# Tuning an antibody Fv against a DUF4160 protein

The target is a bacterial DUF4160 domain-containing protein, whose residues appear without a prefix: MPTLFRAGPYRFFCYAGDRDEPPHVHVERDDNEIKFWLKPIRLQKNKGFNTIEINRIQKLVEENQRQLLEAWNDFFDIGDT

The starting Fv is numbered sequentially along its heavy (H:) and light (L:) chains: VH: EVQLVQSGPELKKPGASVKVSCKASGYNATIGLLNWVRQAPGQGLEWMGWIYSKTGEITYADDFKGRFVFSLDTSVSTAYLQISSLKAEDTAVYYCERLTRDDNWGQGTLVTVSS VL: DIQVTQSPSSLSASVGDRVTITCITSTDIYNRLNWYQQKPGKVPKLLISGASKLRPGVPSRFSGSGSGTDFTLTISSLQPEDVATYYCLQGGAKLFTFGQGTKVEIK

The predicted pose of the binder on its target:
């Protein structure tokens, strides 16, 4: 999946098959991956990140929520969400 | 409704190059996440890679790293597949497809490579 | 790289038979698997997305099931117009991968 946004070592992306889900973002580093809902921001699934990194990533998602929502809408070509 | 319209069939000799186009047309047409898919005669579908029109980011499948080059001209909402140093085994139908939209395939472009 | 093993490579069945086609992935892809139908001389057509979501206009005899690594396309009652090659596509990684296809014929 293409990169929507990068912050430090973290790559933010969407899966093409997730169009019908509520807006969310996947974040990866190395072999670790985490999913956050965007409306409201909430951890959904974590693979491999520890609590310190989860909290750091959650802060990054909170700080960039508007940009990530716009990226979701652009990726799936959604006019209103 | 967005339509993907591909360039016409090509007949080439080994060692030549070819450039297949895929134009997104329609109201507010965008290329989006565009995939290239190959189908040799009588064979299955092969995913070649994607190009993301928003960023220009490209990924190739391993078997398509080298002679295959994706590009964009966003001013005309058109993606391109260029194949250099053509070989007989490159004979195939080449499809473009938008995976982030419902079932949006180009009509295919037959490239025939023969001596 | 995620490997996809689609089986069988071909099958022959009678009209009205239940047909099953499977795809197995080397890595957990959640539900990120599509099923396509390709009739001879036609472009592929998306039947099922997200492992189990039937696309609009697709007959209800088609269904998809599975998650993780094991996925199944089922045709509950094979019809003559279902003669085609069927492909799965995994989309659970940076790369996409088609299964090798299953040719379905009528006896």
């Amino acid at each position: 999946m293409p990169t929507l946004f990068r912050a430090g070592p973290y790559r933010f992306f969407c899966y093409a098959g997730d169009r019908d889900e509520p807006p969310h973002v996947h974040v990866e580093r190395d072999d670790n991956e985490i999913k956050f809902w965007l409306k409201p921001i909430r951890l959904q699934k974590n693979k491999g990140f520890n609590t310190i990194e989860i909290n750091r990533i959650q802060k990054l998602v909170e700080e960039n929520q508007r940009q990530l929502l716009e990226a979701w809408n652009d990726f799936f070509d959604i006019g209103d969400t | 409704e967005v339509q993907l319209v591909q360039s016409g069939p090509e007949l080439k000799k080994p060692g030549a190059s070819v450039k297949v186009s895929c134009k997104a047309s329609g109201y507010n047409a965008t290329i989006g996440l565009l995939n290239w898919v190959r189908q040799a005669p009588g064979q299955g579908l092969e995913w070649m890679g994607w190009i993301y029109s928003k960023t220009g980011e490209i990924t190739y499948a391993d078997d398509f790293k080298g002679r295959f080059v994706f590009s964009l001209d966003t001013s005309v909402s058109t993606a391109y597949l260029q194949i250099s140093s053509l070989k007989a085994e490159d004979t195939a139908v080449y499809y473009c497809e938008r995976l982030t939209r419902d079932d949006n395939w180009g009509q295919g472009t037959l490239v025939t490579v023969s001596s | 790289d995620i490997q996809v093993t689609q089986s069988p490579s071909s099958l022959s069945a009678s009209v009205g038979d239940r047909v099953t086609i499977t795809c197995i992935t080397s890595t957990d892809i959640y539900n990120r698997l599509n099923w396509y139908q390709q009739k001879p001389g036609k472009v592929p057509k998306l039947l099922i997305s997200g492992a189990s979501k039937l696309r609009p206009g697709v007959p209800s005899r088609f269904s998809g099931s599975g998650s993780g690594t094991d996925f199944t396309l089922t045709i509950s009652s094979l019809q003559p117009e279902d003669v085609a090659t069927y492909y799965c596509l995994q989309g659970g990684a940076k790369l996409f991968t088609f299964g090798q296809g299953t040719k379905v014929e009528i006896k």

All structures and outcomes here are predicted rather than measured, and real binding may differ.

## The N-terminus and the D74 helix

The first variant changes W to T at position H:50 and Y to F at position H:52. Set against the starting design, its predicted binding is weaker. The broad ring of H:W50 rests on the target's M1 and P2, while threonine makes no lasting contact. H:F52 keeps P2 and F75 and adds L4, so the missing tryptophan is the likelier cause. The starting design remains the current lead.

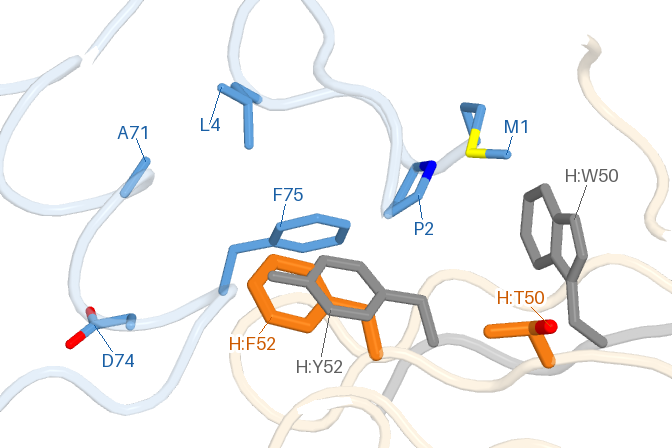
Y to F at H:52 and W to T at H:50 near M1, P2 and F75, with old side chains gray, new ones orange and target residues blue. These views use one predicted model apiece and draw its polar contacts as dashes; the description keeps to bonds found in a majority of the models.

Changing T to Y at position H:30 and R to Q at position L:55 is predicted to stabilize the complex. Where threonine only grazes D77, tyrosine lies against D74 and D77 and hydrogen bonds to the D74 backbone. L:Q55 trades a faint contact with D20 for a hydrogen bond to R19, and the H:R101 backbone also engages R19. Either mutation could be responsible, and both enter the current lead.

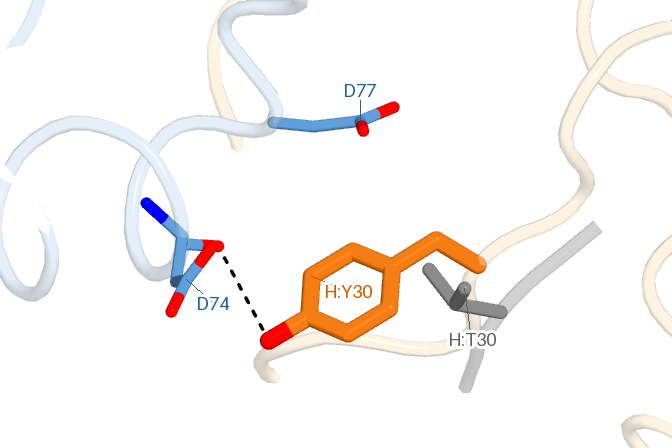
T to Y at H:30, with target D74 and D77.

With Y to S at position H:30 and Y to W at position H:52, predicted affinity falls below the current lead's. Serine gives up the tyrosine's hold on D74 and D77. H:W52 reaches L4 and hydrogen bonds to D74, but the salt bridge from H:K54 to D74 disappears. The larger ring's gains apparently do not cover these losses.

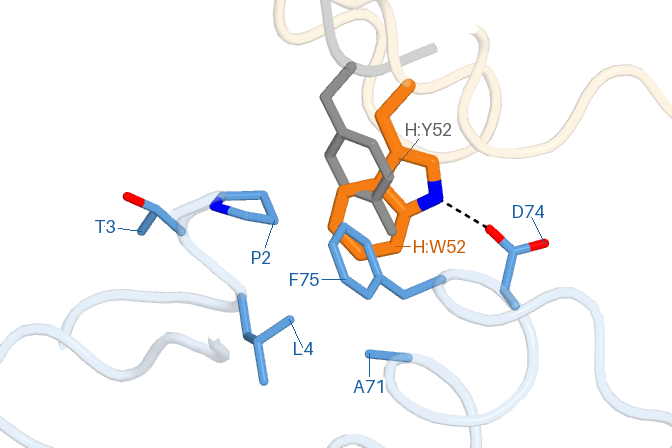
Y to W at H:52, with target P2, L4, D74 and F75.

## The aspartates D18, D74 and D77

A variant with R to H at position H:98 and R to N at position L:32 is predicted to bind far more weakly than the current lead. Two salt bridges go at once, H:R98 with D77 and L:R32 with D18, although L:N32 still touches Y15. Shorter, largely uncharged side chains are probably poor substitutes for arginine opposite these carboxylates.

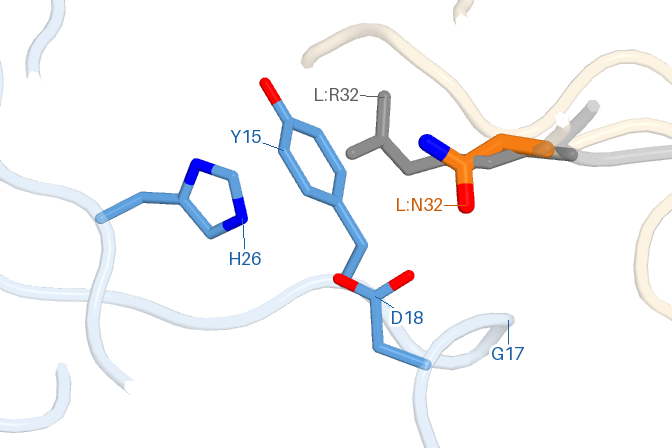
R to N at L:32, with target Y15, G17 and D18.

Changing Y to R at position H:30 and Q to K at position L:55 leaves the modelled complex about as stable as before. H:R30 forms salt bridges with both D74 and D77, whereas L:K55 loses the hydrogen bond to R19, a residue of like charge. A gain may be cancelling a loss, or both effects may be small. Neither mutation is kept.

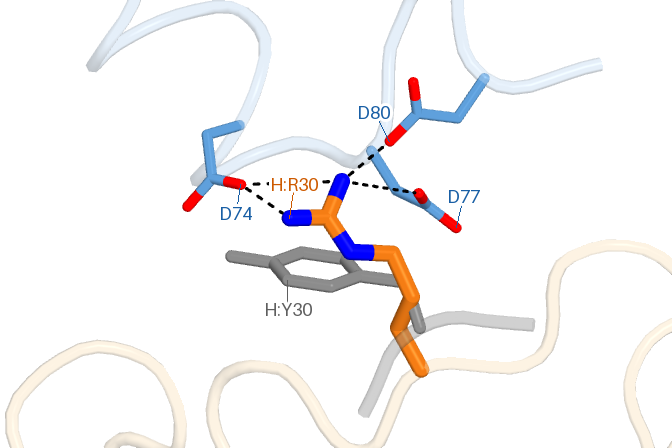
Y to R at H:30, with target D74, D77 and D80.

## Around P2, Y15 and G17

After L to W at position H:33 and G to R at position L:92, predicted affinity drops sharply. In the current lead, H:L33 sits against P2 and F75, and L:G92 just brushes Y15. Both replacements are much bulkier, so crowding is plausible, but the model cannot place this variant reliably and offers no contacts to explain the result.

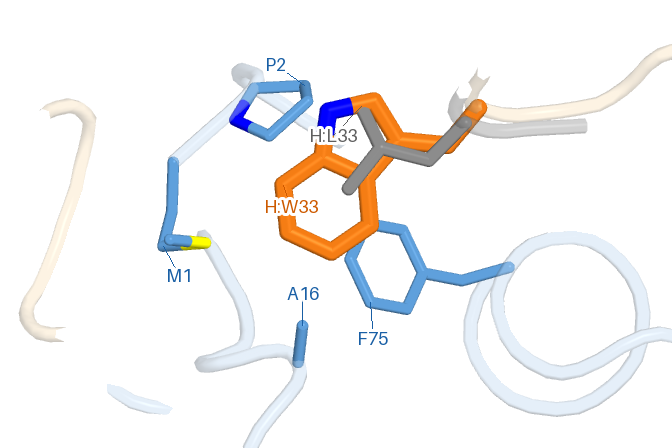
L to W at H:33, overlaid on the current lead's pose, with target M1, P2, A16 and F75.

The variant carrying E to Y at position H:57 and G to S at position L:91 is far inferior to the current lead in computed binding. H:Y57 still leans on P2 but loses glutamate's hydrogen bond to the T3 backbone. L:S91 makes only glancing contacts, and L:F96 lets go of M1. A looser grip on the N-terminus may account for the drop.

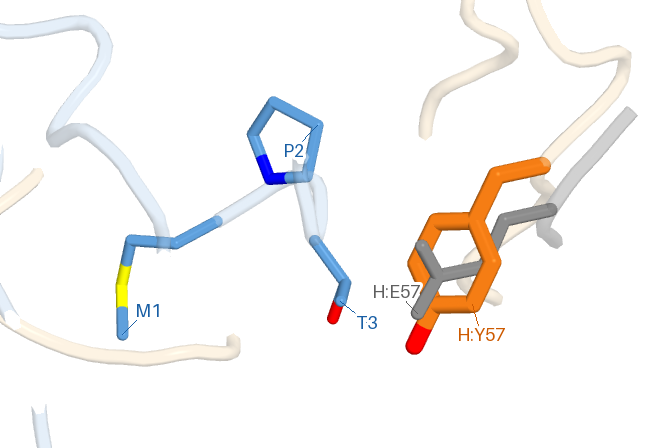
E to Y at H:57, with target M1, P2 and T3.

Changing D to N at position H:103 and G to L at position L:91 stabilizes the predicted complex. Leucine settles against G17, where the absence of a side chain lets it approach the target backbone. H:103 only skims R19 either way, and L:K94 and L:F96 both lose M1, so the contacts explain the gain only partly. Both mutations join the current lead.

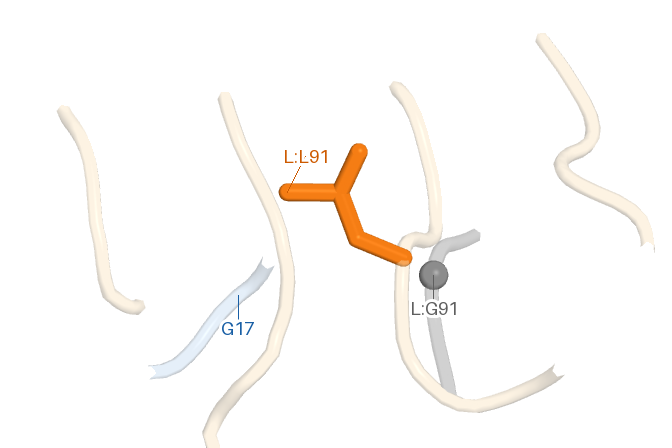
G to L at L:91, with target G17.

## The R19 loop and the end of the helix

Following T to I at position H:55 and R to T at position H:101, expected affinity decreases steeply. H:55 stays at the fringe of T3. H:T101 keeps the backbone hydrogen bonds to R19 and F76, but loses arginine's salt bridge with D20 and its packing against R19 and I78. This suggests that the long side chain contributes, despite the like charge of R19 nearby.

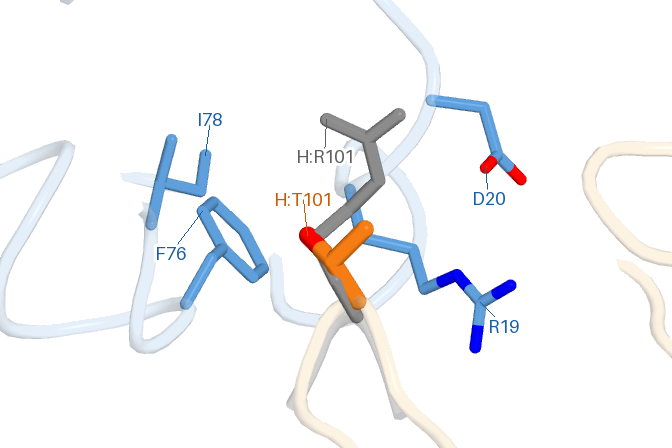
R to T at H:101, with target R19, D20, F76 and I78.

Compared with the current lead, a variant with N to D at position H:103 and S to Q at position L:49 has weaker predicted binding. The framework residue L:S49 hydrogen bonds to D20. The longer glutamine instead lies along R19 and D20 and bonds to the G17 backbone. That may be a poor trade, though restoring the charge at H:103 could matter even with its contacts unchanged.

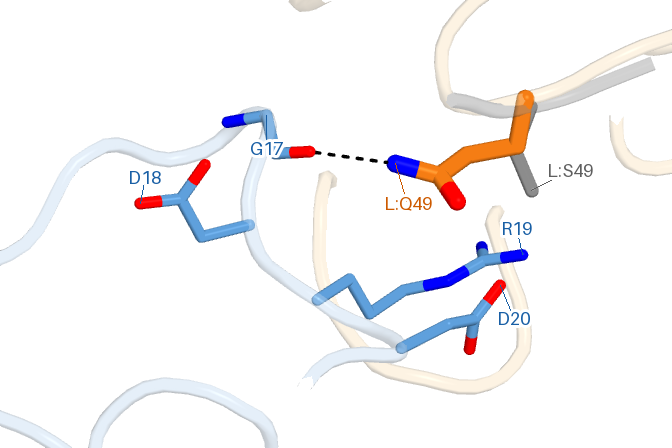
S to Q at L:49, with target G17, R19 and D20.

Changing Y to K at position H:30 and L to I at position L:91 is expected to destabilize the complex. Lysine forms a salt bridge with D74 but drops D77, whereas tyrosine and arginine each engage both. Positive charge alone therefore seems insufficient here. L:I91 still meets G17, although L:F96 loses A16 and H:Y52 loses a hydrogen bond to the F75 backbone.

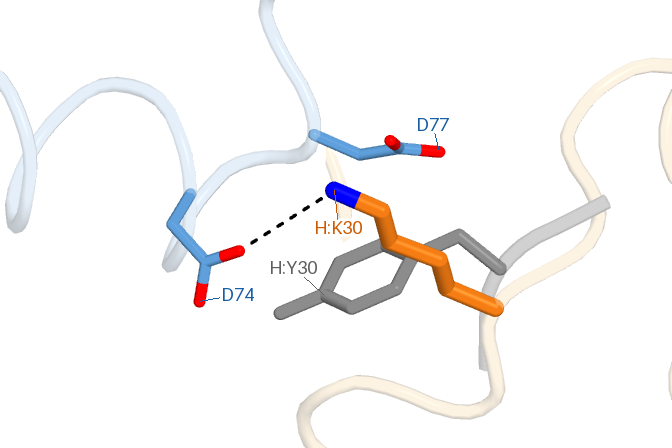
Y to K at H:30, with target D74 and D77.

With N to D at position H:103 and Q to R at position L:55, both returns to starting residues, predicted affinity decreases. Two salt bridges appear, H:D103 with R19 and L:R55 with D20. However, R19 loses its hydrogen bonds from L:Q55 and the H:R101 backbone, and H:Y52 loses its bond to F75. Charged groups are costly to pull out of water, and these new pairs may not repay that cost.

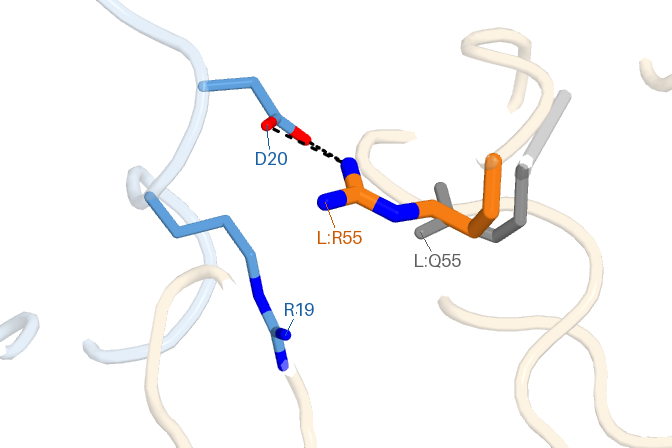
Q to R at L:55, with target R19 and D20.

The variant with T to I at position H:100 and K to R at position L:94 is predicted to bind less well than the current lead. Isoleucine keeps threonine's contacts, but neighbouring H:R101 loses its backbone bond to F76. L:R94 gains a hydrogen bond to the M1 backbone while bringing its charge close to R11. Repulsion or a shifted heavy-chain loop could be responsible.

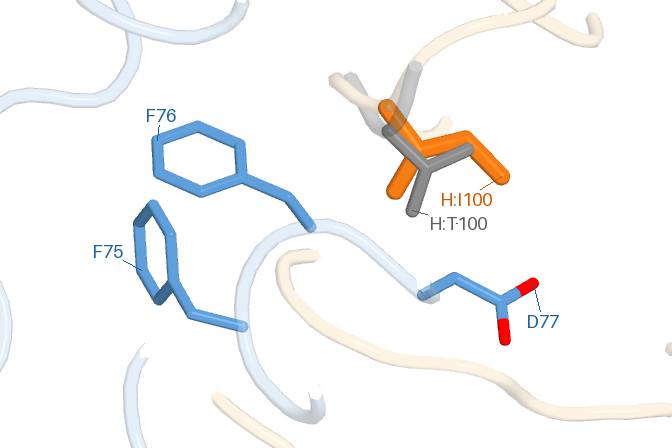
T to I at H:100, with target F75, F76 and D77.

Changing Y to R at position H:52 and R to G at position H:101 strongly destabilizes the modelled complex. H:R52 bonds to T3 and D74, but gives up P2 and the hydrogen bond to F75. Its salt bridge with D74 merely replaces that of H:K54. Glycine at H:101, like threonine earlier, keeps only backbone bonds, again suggesting that the arginine side chain matters.

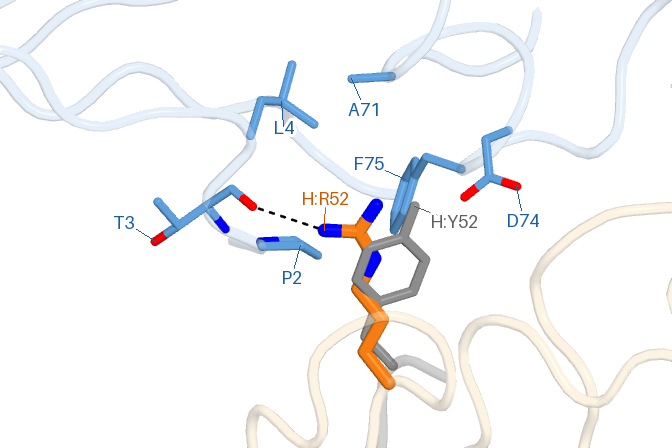
Y to R at H:52, with target P2, T3, D74 and F75.

## Around M1, T3, A16 and F75

After W to S at position H:50 and L to F at position H:99, computed affinity falls a long way. H:F99 picks up A16, where leucine has only faint contacts with R19 and F76. Serine, however, leaves M1 and P2 without their tryptophan partner. Both variants that shrink H:50 fare worse, consistent with a need for a broad nonpolar surface there.

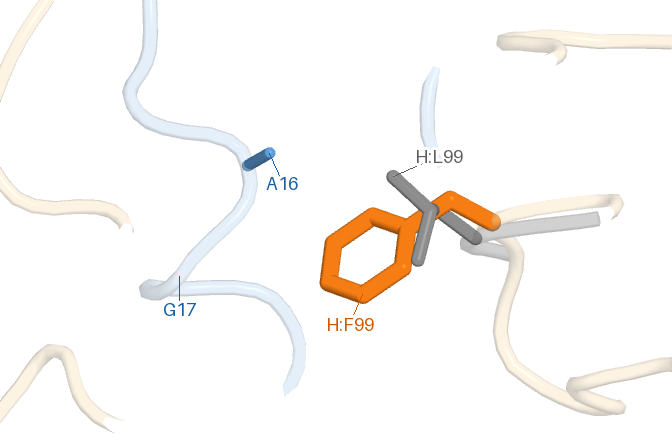
L to F at H:99, with target A16 and G17.

Set against the current lead, the variant with T to N at position H:55 and K to S at position L:94 shows stronger predicted binding. Two marginal contacts become hydrogen bonds to the target backbone, H:N55 with T3 and L:S94 with M1. L:F96 moves from A16 back to M1, while L:L91 loses G17. Small, neutral polar groups appear to suit the N-terminus, and both mutations are carried forward.

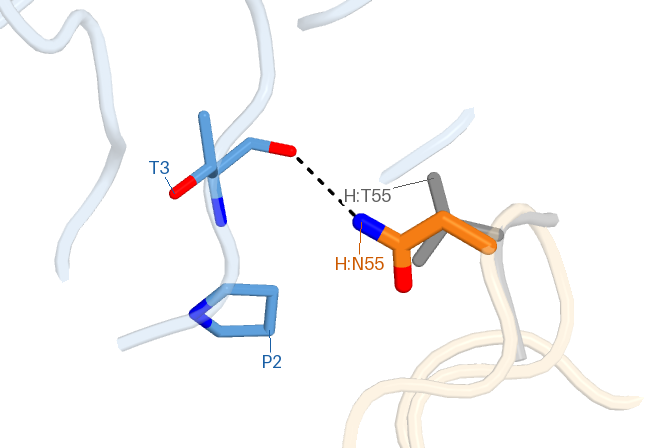
T to N at H:55, with target P2 and T3.

Changing Y to F at position H:52 and T to D at position H:100 is predicted to destabilize the complex greatly. Without its hydroxyl, H:52 keeps its packing but cannot hydrogen bond to the F75 backbone. H:D100 no longer rests on F76 and D77, perhaps because D77 repels it, and H:Y30 also loses its hold on D74 and D77.

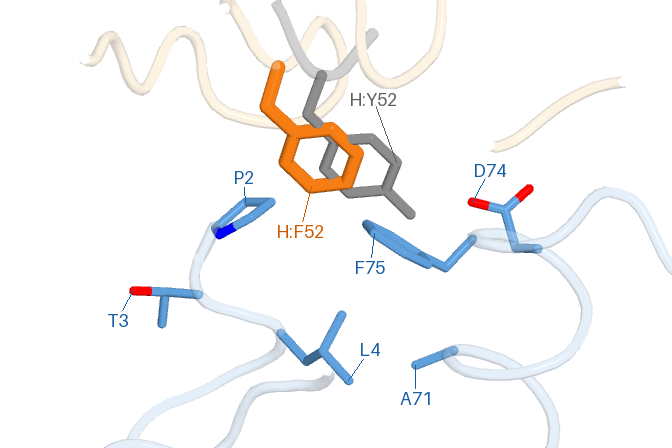
Y to F at H:52, with target P2, D74 and F75.

With L to F at position H:33 and S to V at position L:49, predicted affinity lands far below the current lead's. Phenylalanine adds M1, P2 and A16 to leucine's contact with F75, but H:Y52 loses its bond to F75, possibly through crowding. Valine touches R19 and has no hydroxyl to offer D20. The extra nonpolar contact does not seem to compensate.

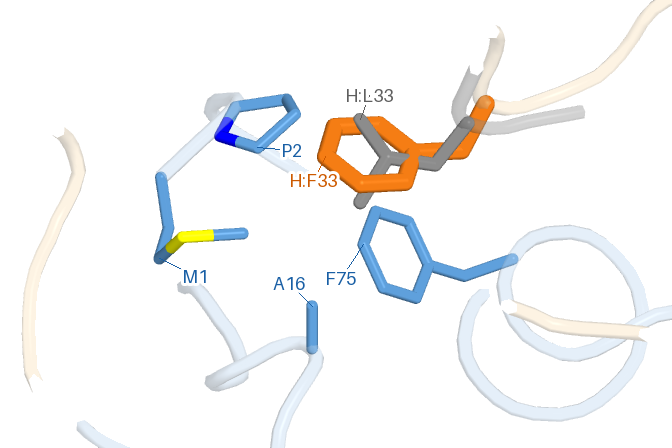
L to F at H:33, with target M1, P2, A16 and F75.

## The whole interface

The best design overall carries H:Y30, H:N55, H:N103, L:Q55, L:L91 and L:S94, and is predicted to bind far better than the start: VH: EVQLVQSGPELKKPGASVKVSCKASGYNAYIGLLNWVRQAPGQGLEWMGWIYSKNGEITYADDFKGRFVFSLDTSVSTAYLQISSLKAEDTAVYYCERLTRDNNWGQGTLVTVSS VL: DIQVTQSPSSLSASVGDRVTITCITSTDIYNRLNWYQQKPGKVPKLLISGASKLQPGVPSRFSGSGSGTDFTLTISSLQPEDVATYYCLQLGASLFTFGQGTKVEIK

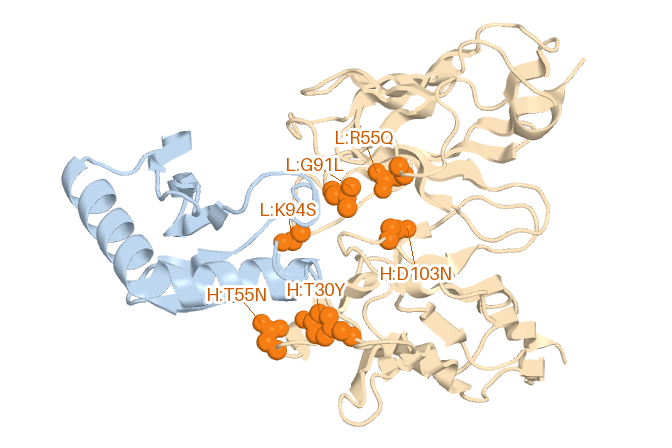
The final complex, with the target pale blue, the binder pale orange and side chains that differ from the start as orange spheres.

Because the mutations come in pairs, preferences at single positions are inferences. Around M1, P2 and F75, the predictions favor aromatic rings at H:W50, H:Y52 and L:F96 beside a modestly sized H:L33. Polar side chains at H:N55, H:E57 and L:S94 hold the N-terminal backbone.

For the acidic D18, D74 and D77, they favor the positive charges of L:R32, H:K54 and H:R98, plus a residue at H:30, such as tyrosine, that spans D74 and D77. Around R19 and D20, they favor neutral polar groups at L:S49, L:Q55 and H:N103, with H:T100 and the long H:R101 linking that loop to F76 and its neighbours.

The predictions argue against shrinking H:50 or H:101, enlarging H:33, placing an acid at H:100, or giving up established hydrogen bonds just to add a salt bridge or more bulk.